# Antibody recognition of a DUF4287 protein

The target is a DUF4287 domain-containing protein from Chloroflexota.

Target sequence: MSTRSKGPRGFSEETVRGKTGKSSEEWYALLDAWDAPEKGHTATAKYLRDEHDVDSWWAQSVTVRYEYTRGLRQPPSETDG

Starting Fv, with heavy (HC) and light (LC) chains each numbered sequentially: VH: QVQLVQSGAEVKKPGSSVKVSCKASGGTFNNHAISWVRQAPGQGLEWMGWIFFVSGVTNYAQKFQGRVIITADESSNTAYMELNSLKSEDTAVYYCAKGVYEPDPDDPGVRKAAGMIWGQGTMVTVSS VL: DIVLTQTPLSLPVSLGDQASISCRSSQSLLNDDGNNVLHWYLQKPGQSPKLLIYKASNRFSGVPDRFSGSGSGTDFTLKISRVEAEDLGVYFCSQTYQPPPYTFGAGTKLELK

The predicted pose of the binder on its target:
Amino acid sequence: MSTRSKGPRGFSEETVRGKTGKSSEEWYALLDAWDAPEKGHTATAKYLRDEHDVDSWWAQSVTVRYEYTRGLRQPPSETDG
Amino acid sequence: QVQLVQSGAEVKKPGSSVKVSCKASGGTFNNHAISWVRQAPGQGLEWMGWIFFVSGVTNYAQKFQGRVIITADESSNTAYMELNSLKSEDTAVYYCAKGVYEPDPDDPGVRKAAGMIWGQGTMVTVSS
Amino acid sequence: DIVLTQTPLSLPVSLGDQASISCRSSQSLLNDDGNNVLHWYLQKPGQSPKLLIYKASNRFSGVPDRFSGSGSGTDFTLKISRVEAEDLGVYFCSQTYQPPPYTFGAGTKLELK
Repeated sequence: MSTRSKGPRGFSEETVRGKTGKSSEEWYALLDAWDAPEKGHTATAKYLRDEHDVDSWWAQSVTVRYEYTRGLRQPPSETDG
Repeated sequence: QVQLVQSGAEVKKPGSSVKVSCKASGGTFNNHAISWVRQAPGQGLEWMGWIFFVSGVTNYAQKFQGRVIITADESSNTAYMELNSLKSEDTAVYYCAKGVYEPDPDDPGVRKAAGMIWGQGTMVTVSS
Repeated sequence: DIVLTQTPLSLPVSLGDQASISCRSSQSLLNDDGNNVLHWYLQKPGQSPKLLIYKASNRFSGVPDRFSGSGSGTDFTLKISRVEAEDLGVYFCSQTYQPPPYTFGAGTKLELK
């Protein structure tokens, strides 16, 4: 059974690494260490773009997926609770 | 909802170590930072460090760097704080505290970091 | 490290009074996401701190609406519109500005006259 990674917006981990230089899990650990939940969405996307040279679209995508994975963002069809 | 339950009071001699546990009940630590904060008798609160539970990454206050070790055990839903080379000035109540997320009223479906909820505290007394 | 200075350190009140507690930060607590990362806690005797207000002005779930927070940048205020007996204790402000360490004010003891 192939284990699909939890890359941003459903892209494969091969694509994420090719476009950003790291796997999703590597990015998430780096964002945890940086305390991204305290920093917020705007700062997180900027940090990836400015400090790690991630393309603007991919910086946004990694940020949004991180937020979903950490429970900072809920899918549009899901209610609180 | 989630409750943080800490291990019991300890009496220690100078030069020894203490390890305090903090277990989540009715919820999980996984996606959150867990801080350790102490309060010496009659004094204020002092942040010691945190661990981001799922990734295991830590951040320690400079004062405690080299003496504190904060760890997480995902299988038991428990965080630990170990303080080494104890001195009498380390006599304090030690708290674990979990970061919480609250809904953002300006952006539906988004939650933001929102302070902490605290365990009951563990008294550690260091005396010769 | 960011120093938080609370005033007053002791605030004697009668039940039903309005109370106001100040917290001043040695630097701005407004982060890049537009949030003032200043929080308020109440610690009753023999208890752990309990979160009241997060990010300057947001009441935590279950906190009565007689508690309100205001301020921005370096100057913050907690107000209690009508003090009740259950409100007595020590109030701490706390900051979570990055990078750590997180710090706390020295506390304001709200006590009966």

All structures and effects described here are predictions, and real binding may differ.

## Trial 1: HC F53P and Y101N

Together, HC F53P and Y101N are computed to be strongly unfavorable. In the starting design, which serves as the first template, HC Tyr101 in CDR-H3 rests against target Pro37 and Leu72, while HC Phe53 in CDR-H2 makes no stable contact. The variant cannot be placed reliably on the target, and either mutation could be responsible. The template stays.

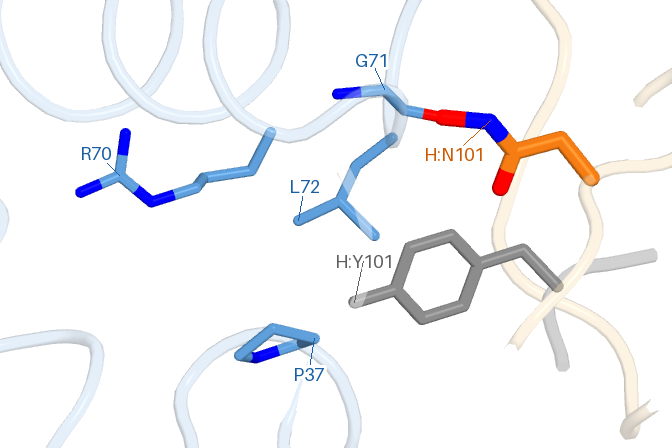
HC Y101N near target Pro37, Arg70, Gly71 and Leu72, with the old side chain gray, the new one orange and target residues blue. In every panel, a dashed line is a polar contact in that particular model; some don't hold up in repeat predictions, and the text doesn't count them.

## Trial 2: HC V100E, V110T and R111L; LC V37A

The combination of HC V100E, V110T and R111L with LC V37A is computed to be highly unfavorable and is dropped. Of these four residues, only HC Arg111 engages the target substantially in the template, packing on target Leu72, hydrogen bonding to it through the backbone and forming a salt bridge with target Asp80. Leucine cannot make that bridge, but with no dependable pose the cause remains open.

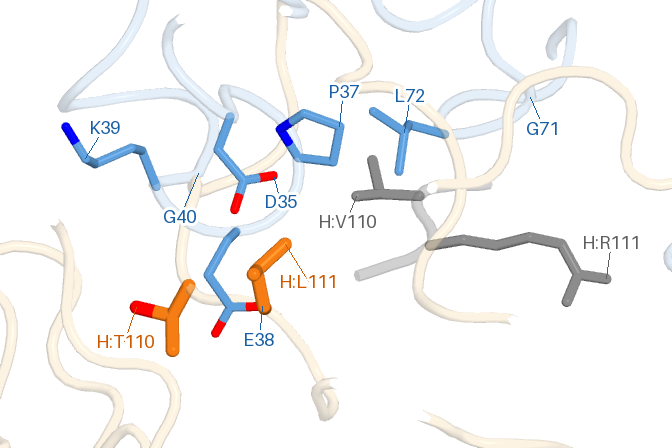
HC R111L and V110T, laid onto the earlier pose, near target Pro37, Glu38, Gly71 and Leu72.

## Trial 3: HC H32N, G99R, Y101N and R111Y

HC H32N, G99R, Y101N and R111Y are computed to be favorable as a set, giving a new template. At the base of CDR-H3, where glycine made no stable contact, HC Arg99 forms salt bridges with target Asp35 and Glu38, a natural match for two nearby carboxylates. HC Asn101 exchanges tyrosine's packing for hydrogen bonds to the backbone of target Arg70 and Gly71.

HC Tyr111 gives up the Asp80 bridge, keeps both interactions with target Leu72, and adds packing and a hydrogen bond with target Gln74. HC residue 32 has no lasting contact before or after. No single mutation can be credited, though Y101N, also present in trial 1, is evidently tolerated in this setting.

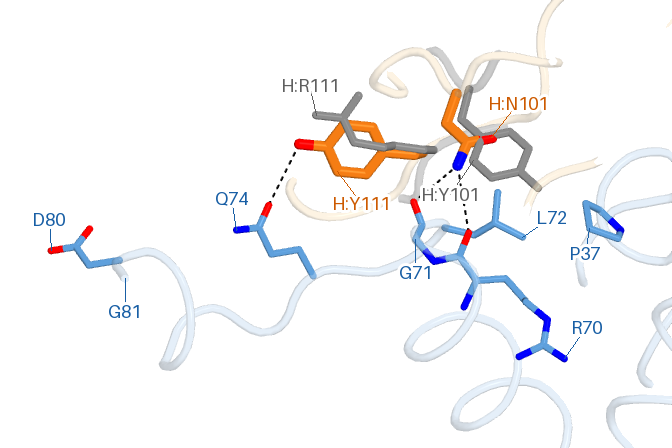
HC R111Y and Y101N with target Pro37, Arg70, Gly71, Leu72, Gln74 and Asp80.

## Trial 4: LC P99G

LC P99G, in CDR-L3, is computed to be favorable and is carried forward. Proline had no persistent contact, and glycine only grazes target Asp35, Glu38 and Lys39. Elsewhere, HC Arg99 gains packing on target Pro37 and Glu38, and LC Asp32 on target Thr42. LC Gln98 loses its hold on target Asp35, and LC Asn31 its bond to the target Glu38 backbone. Removing proline's backbone constraint may let the loops settle differently.

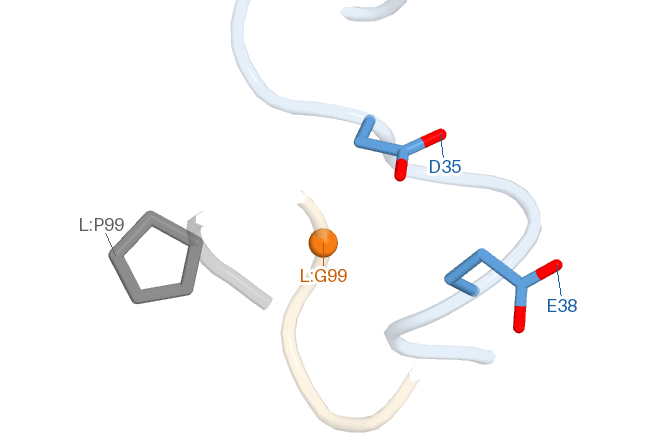
LC P99G beside target Asp35 and Glu38, with the old binder laid onto the new pose.

## Trial 5: LC V37Y

The CDR-L1 mutation LC V37Y is computed to be unfavorable, so valine remains. Tyrosine packs against target Glu38, which valine only brushed. However, HC Ala113 loses contact with target Pro37, and LC Asp32 and Asp33 lose their packing on target Thr42 and Gly40, respectively. The bulky ring may gain its contact by displacing its neighbors.

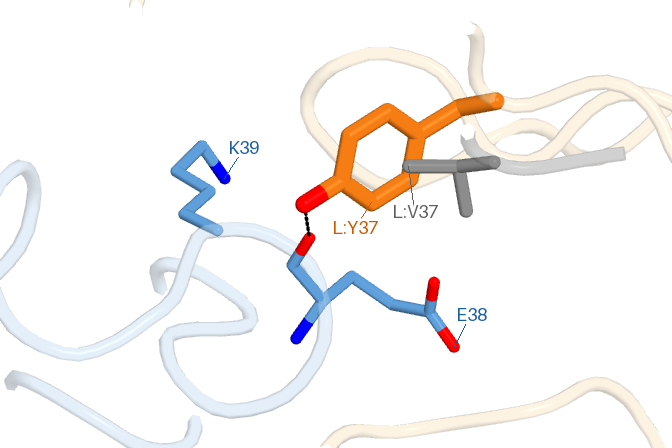
LC V37Y next to target Glu38 and Lys39.

## Trial 6: LC G99F

With LC G99F, the change is computed to be favorable, and the template is updated. Phenylalanine lies against target Trp34 and Asp35, plausibly covering surface that glycine left open. LC Asn31 gains a hydrogen bond to the target Lys39 backbone and LC Asp32 reaches target Ala43, while LC Gln98 and Pro100 lose contacts. Glycine's flexibility thus appears dispensable.

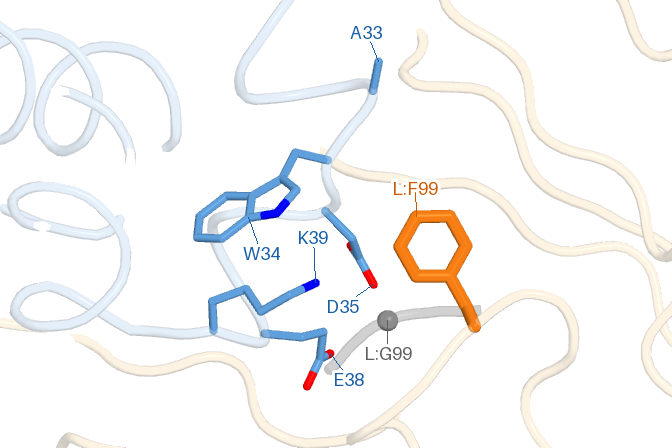
LC G99F with target Ala33, Trp34, Asp35, Glu38 and Lys39.

## Trial 7: LC T96W and F99W

Introducing LC T96W and F99W together is computed to be strongly unfavorable, and neither is kept. LC Trp96 still packs on target Glu38 but lacks threonine's hydrogen bond to it. LC Trp99 touches target Trp34 but loses Asp35. Two indoles may overcrowd CDR-L3, although their effects cannot be separated.

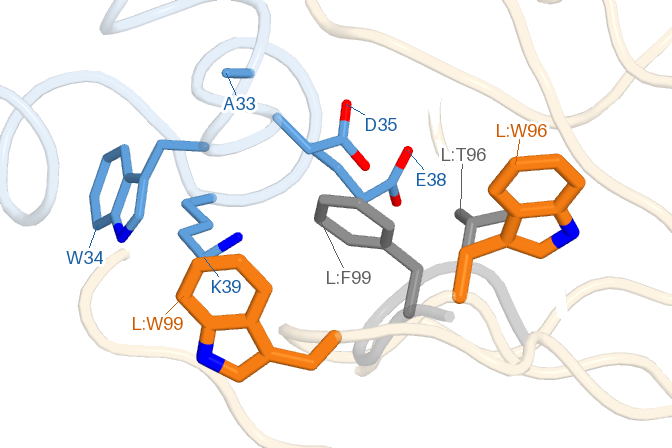
LC F99W and T96W near target Trp34, Asp35 and Glu38.

## Trial 8: HC G109I

HC G109I is computed to be essentially neutral, leaving the template unchanged. This CDR-H3 position keeps its backbone hydrogen bond with target Gln74, an interaction that needs no particular side chain. Isoleucine adds packing on target Pro76, to no evident benefit.

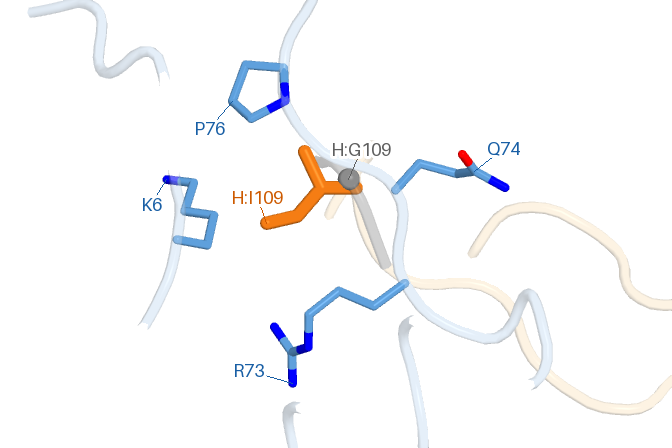
HC G109I near target Arg73, Gln74 and Pro76.

## Trial 9: HC F52Y and V54I

The CDR-H2 pair HC F52Y and V54I is computed to be favorable and enters the template. HC Tyr52 preserves the ring's packing on target Asp32 and Pro37, and its hydroxyl allows a new hydrogen bond to target Asp35. HC Ile54, one carbon larger than valine, now reaches target Arg70. Both extend the interface with little change in shape, and either may account for the gain.

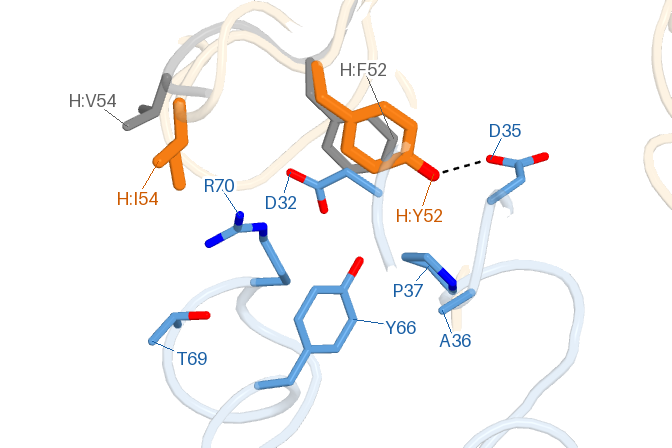
HC F52Y and V54I with target Asp32, Asp35, Pro37 and Arg70.

## Trial 10: HC V57K and Y111L

HC V57K combined with Y111L is computed to be markedly unfavorable and is set aside. HC Lys57 keeps contact with target Ala29 and Ala33 but loses valine's packing on target Asp32, forming no salt bridge in return. HC Leu111 retains target Leu72 but loses Gln74. HC Asn101 also loses both bonds to the target backbone, suggesting a wider shift of CDR-H3 that cannot be assigned to one mutation.

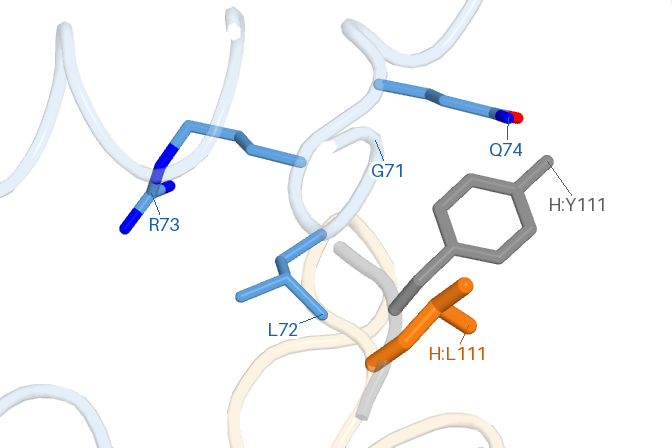
HC Y111L beside target Gly71, Leu72, Arg73 and Gln74.

## Trial 11: LC D32Y and Y97N

For LC D32Y with Y97N, the net effect is computed to be about neutral, and the template stands. LC Tyr32 spreads over target Thr42, Ala43 and Lys46, where aspartate met only Ala43. LC Asn97 loses tyrosine's faint contact with target Lys39. The mutations may each matter little, or they may cancel.

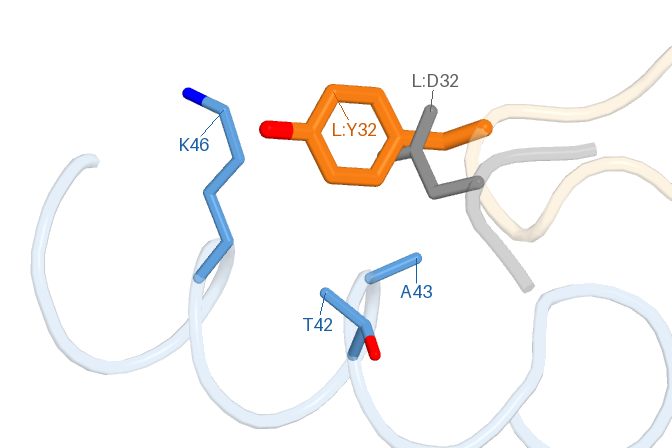
LC D32Y against target Thr42, Ala43 and Lys46.

## Trial 12: HC R99L, K112G and A113S; LC F99V

Taken together, HC R99L, K112G and A113S and LC F99V are computed to be severely unfavorable and are discarded. No reliable pose emerges. HC Leu99 cannot form arginine's salt bridges with target Asp35 and Glu38, and LC Val99 lacks the ring that met target Trp34. Both are plausible causes, but the set also alters HC Ala113, which packed on target Pro37, and HC Lys112, which skimmed target Leu72.

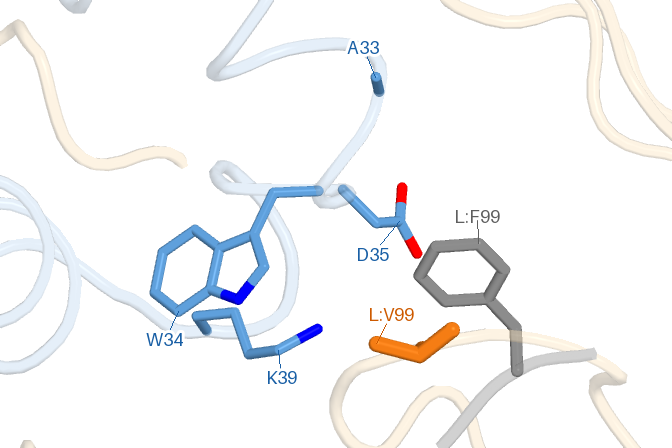
LC F99V, laid onto the earlier pose, near target Ala33, Trp34, Asp35 and Lys39.

## Trial 13: HC K112G

On its own, HC K112G is computed to make little difference and is not adopted. Glycine, like lysine, only skims target Leu72. New packing by HC Ala113 on target Glu38 and LC Tyr102 on target Asp35 brings no clear gain. This mutation alone is therefore unlikely to explain trial 12.

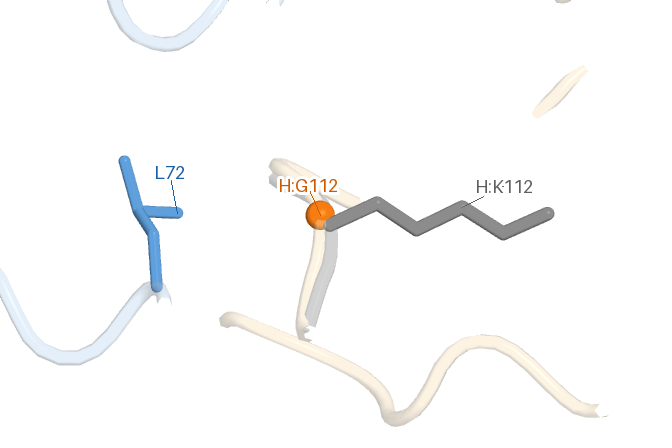
HC K112G next to target Leu72.

## Trial 14: HC Y52N

The single mutation HC Y52N is computed to be strongly unfavorable, so tyrosine stays. Asparagine packs on and hydrogen bonds to target Asp32, but loses the Pro37 packing and the Asp35 bond. HC Asn101 again loses its bonds to target Arg70 and Gly71, despite new packing elsewhere. A short amide apparently cannot replace a ring that spans target Asp32 and Pro37.

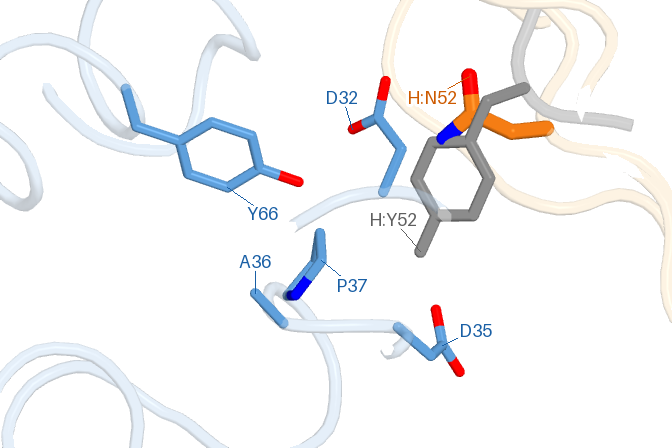
HC Y52N with target Asp32, Asp35, Ala36, Pro37 and Tyr66.

## Trial 15: LC F99M

LC F99M is computed to be unfavorable and is not retained. Methionine still touches target Trp34 but no longer Asp35. LC Asn31 loses its bond to the target Lys39 backbone, and new hydrogen bonds from LC Asp33 and Gln98 do not compensate. A flat phenyl ring seems to fit here better than a flexible hydrophobic chain.

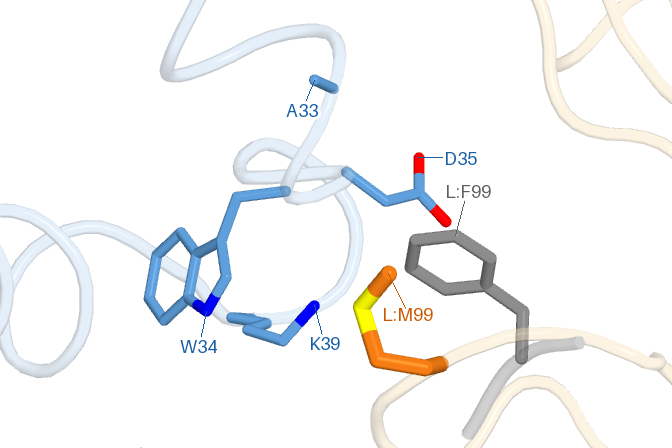
LC F99M near target Ala33, Trp34, Asp35 and Lys39.

## The resulting design

The best design is the template from trial 9, carrying HC H32N, F52Y, V54I, G99R, Y101N and R111Y, and LC P99F. It is computed to be far more favorable than the start, with a confidently predicted interface.

Final sequence: VH: QVQLVQSGAEVKKPGSSVKVSCKASGGTFNNNAISWVRQAPGQGLEWMGWIYFISGVTNYAQKFQGRVIITADESSNTAYMELNSLKSEDTAVYYCAKRVNEPDPDDPGVYKAAGMIWGQGTMVTVSS VL: DIVLTQTPLSLPVSLGDQASISCRSSQSLLNDDGNNVLHWYLQKPGQSPKLLIYKASNRFSGVPDRFSGSGSGTDFTLKISRVEAEDLGVYFCSQTYQFPPYTFGAGTKLELK

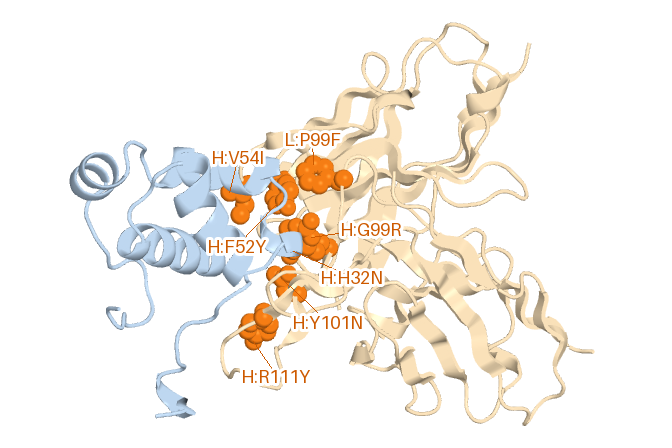
The final complex, with the target pale blue, the binder pale orange and side chains that differ from the start as orange spheres.

## What the predictions favor

The interface centers on target Asp35, Pro37 and Glu38. The favored design meets the two acids with a positive charge at HC Arg99 and with hydroxyl groups: HC Tyr52 and LC Tyr102 for Asp35, and LC Thr96 for Glu38. Aromatic rings at HC 52 and LC 99 have the most direct support, since single replacements by asparagine and methionine, respectively, are computed to be unfavorable.

Target Arg70 to Gln74 offers backbone hydrogen bonds, taken up by the HC Asn101 amide and the main chain of HC Gly109 and Tyr111, whose side chain also engages Gln74. Hydrophobic HC Trp50, Ile54 and Val57 cover target Ala33, Arg70 and their surroundings, while polar LC Asn31 and Asp33 bond to the target backbone from Lys39 to Thr42.

The predictions argue against tyrosine at LC 37, paired tryptophans at LC 96 and 99, and combinations that strip HC Arg99 or Tyr111 of their polar contacts. Extra bulk at HC 109 or LC 32 shows no clear return in the variants tried, and new contacts seem of little value when they displace established ones.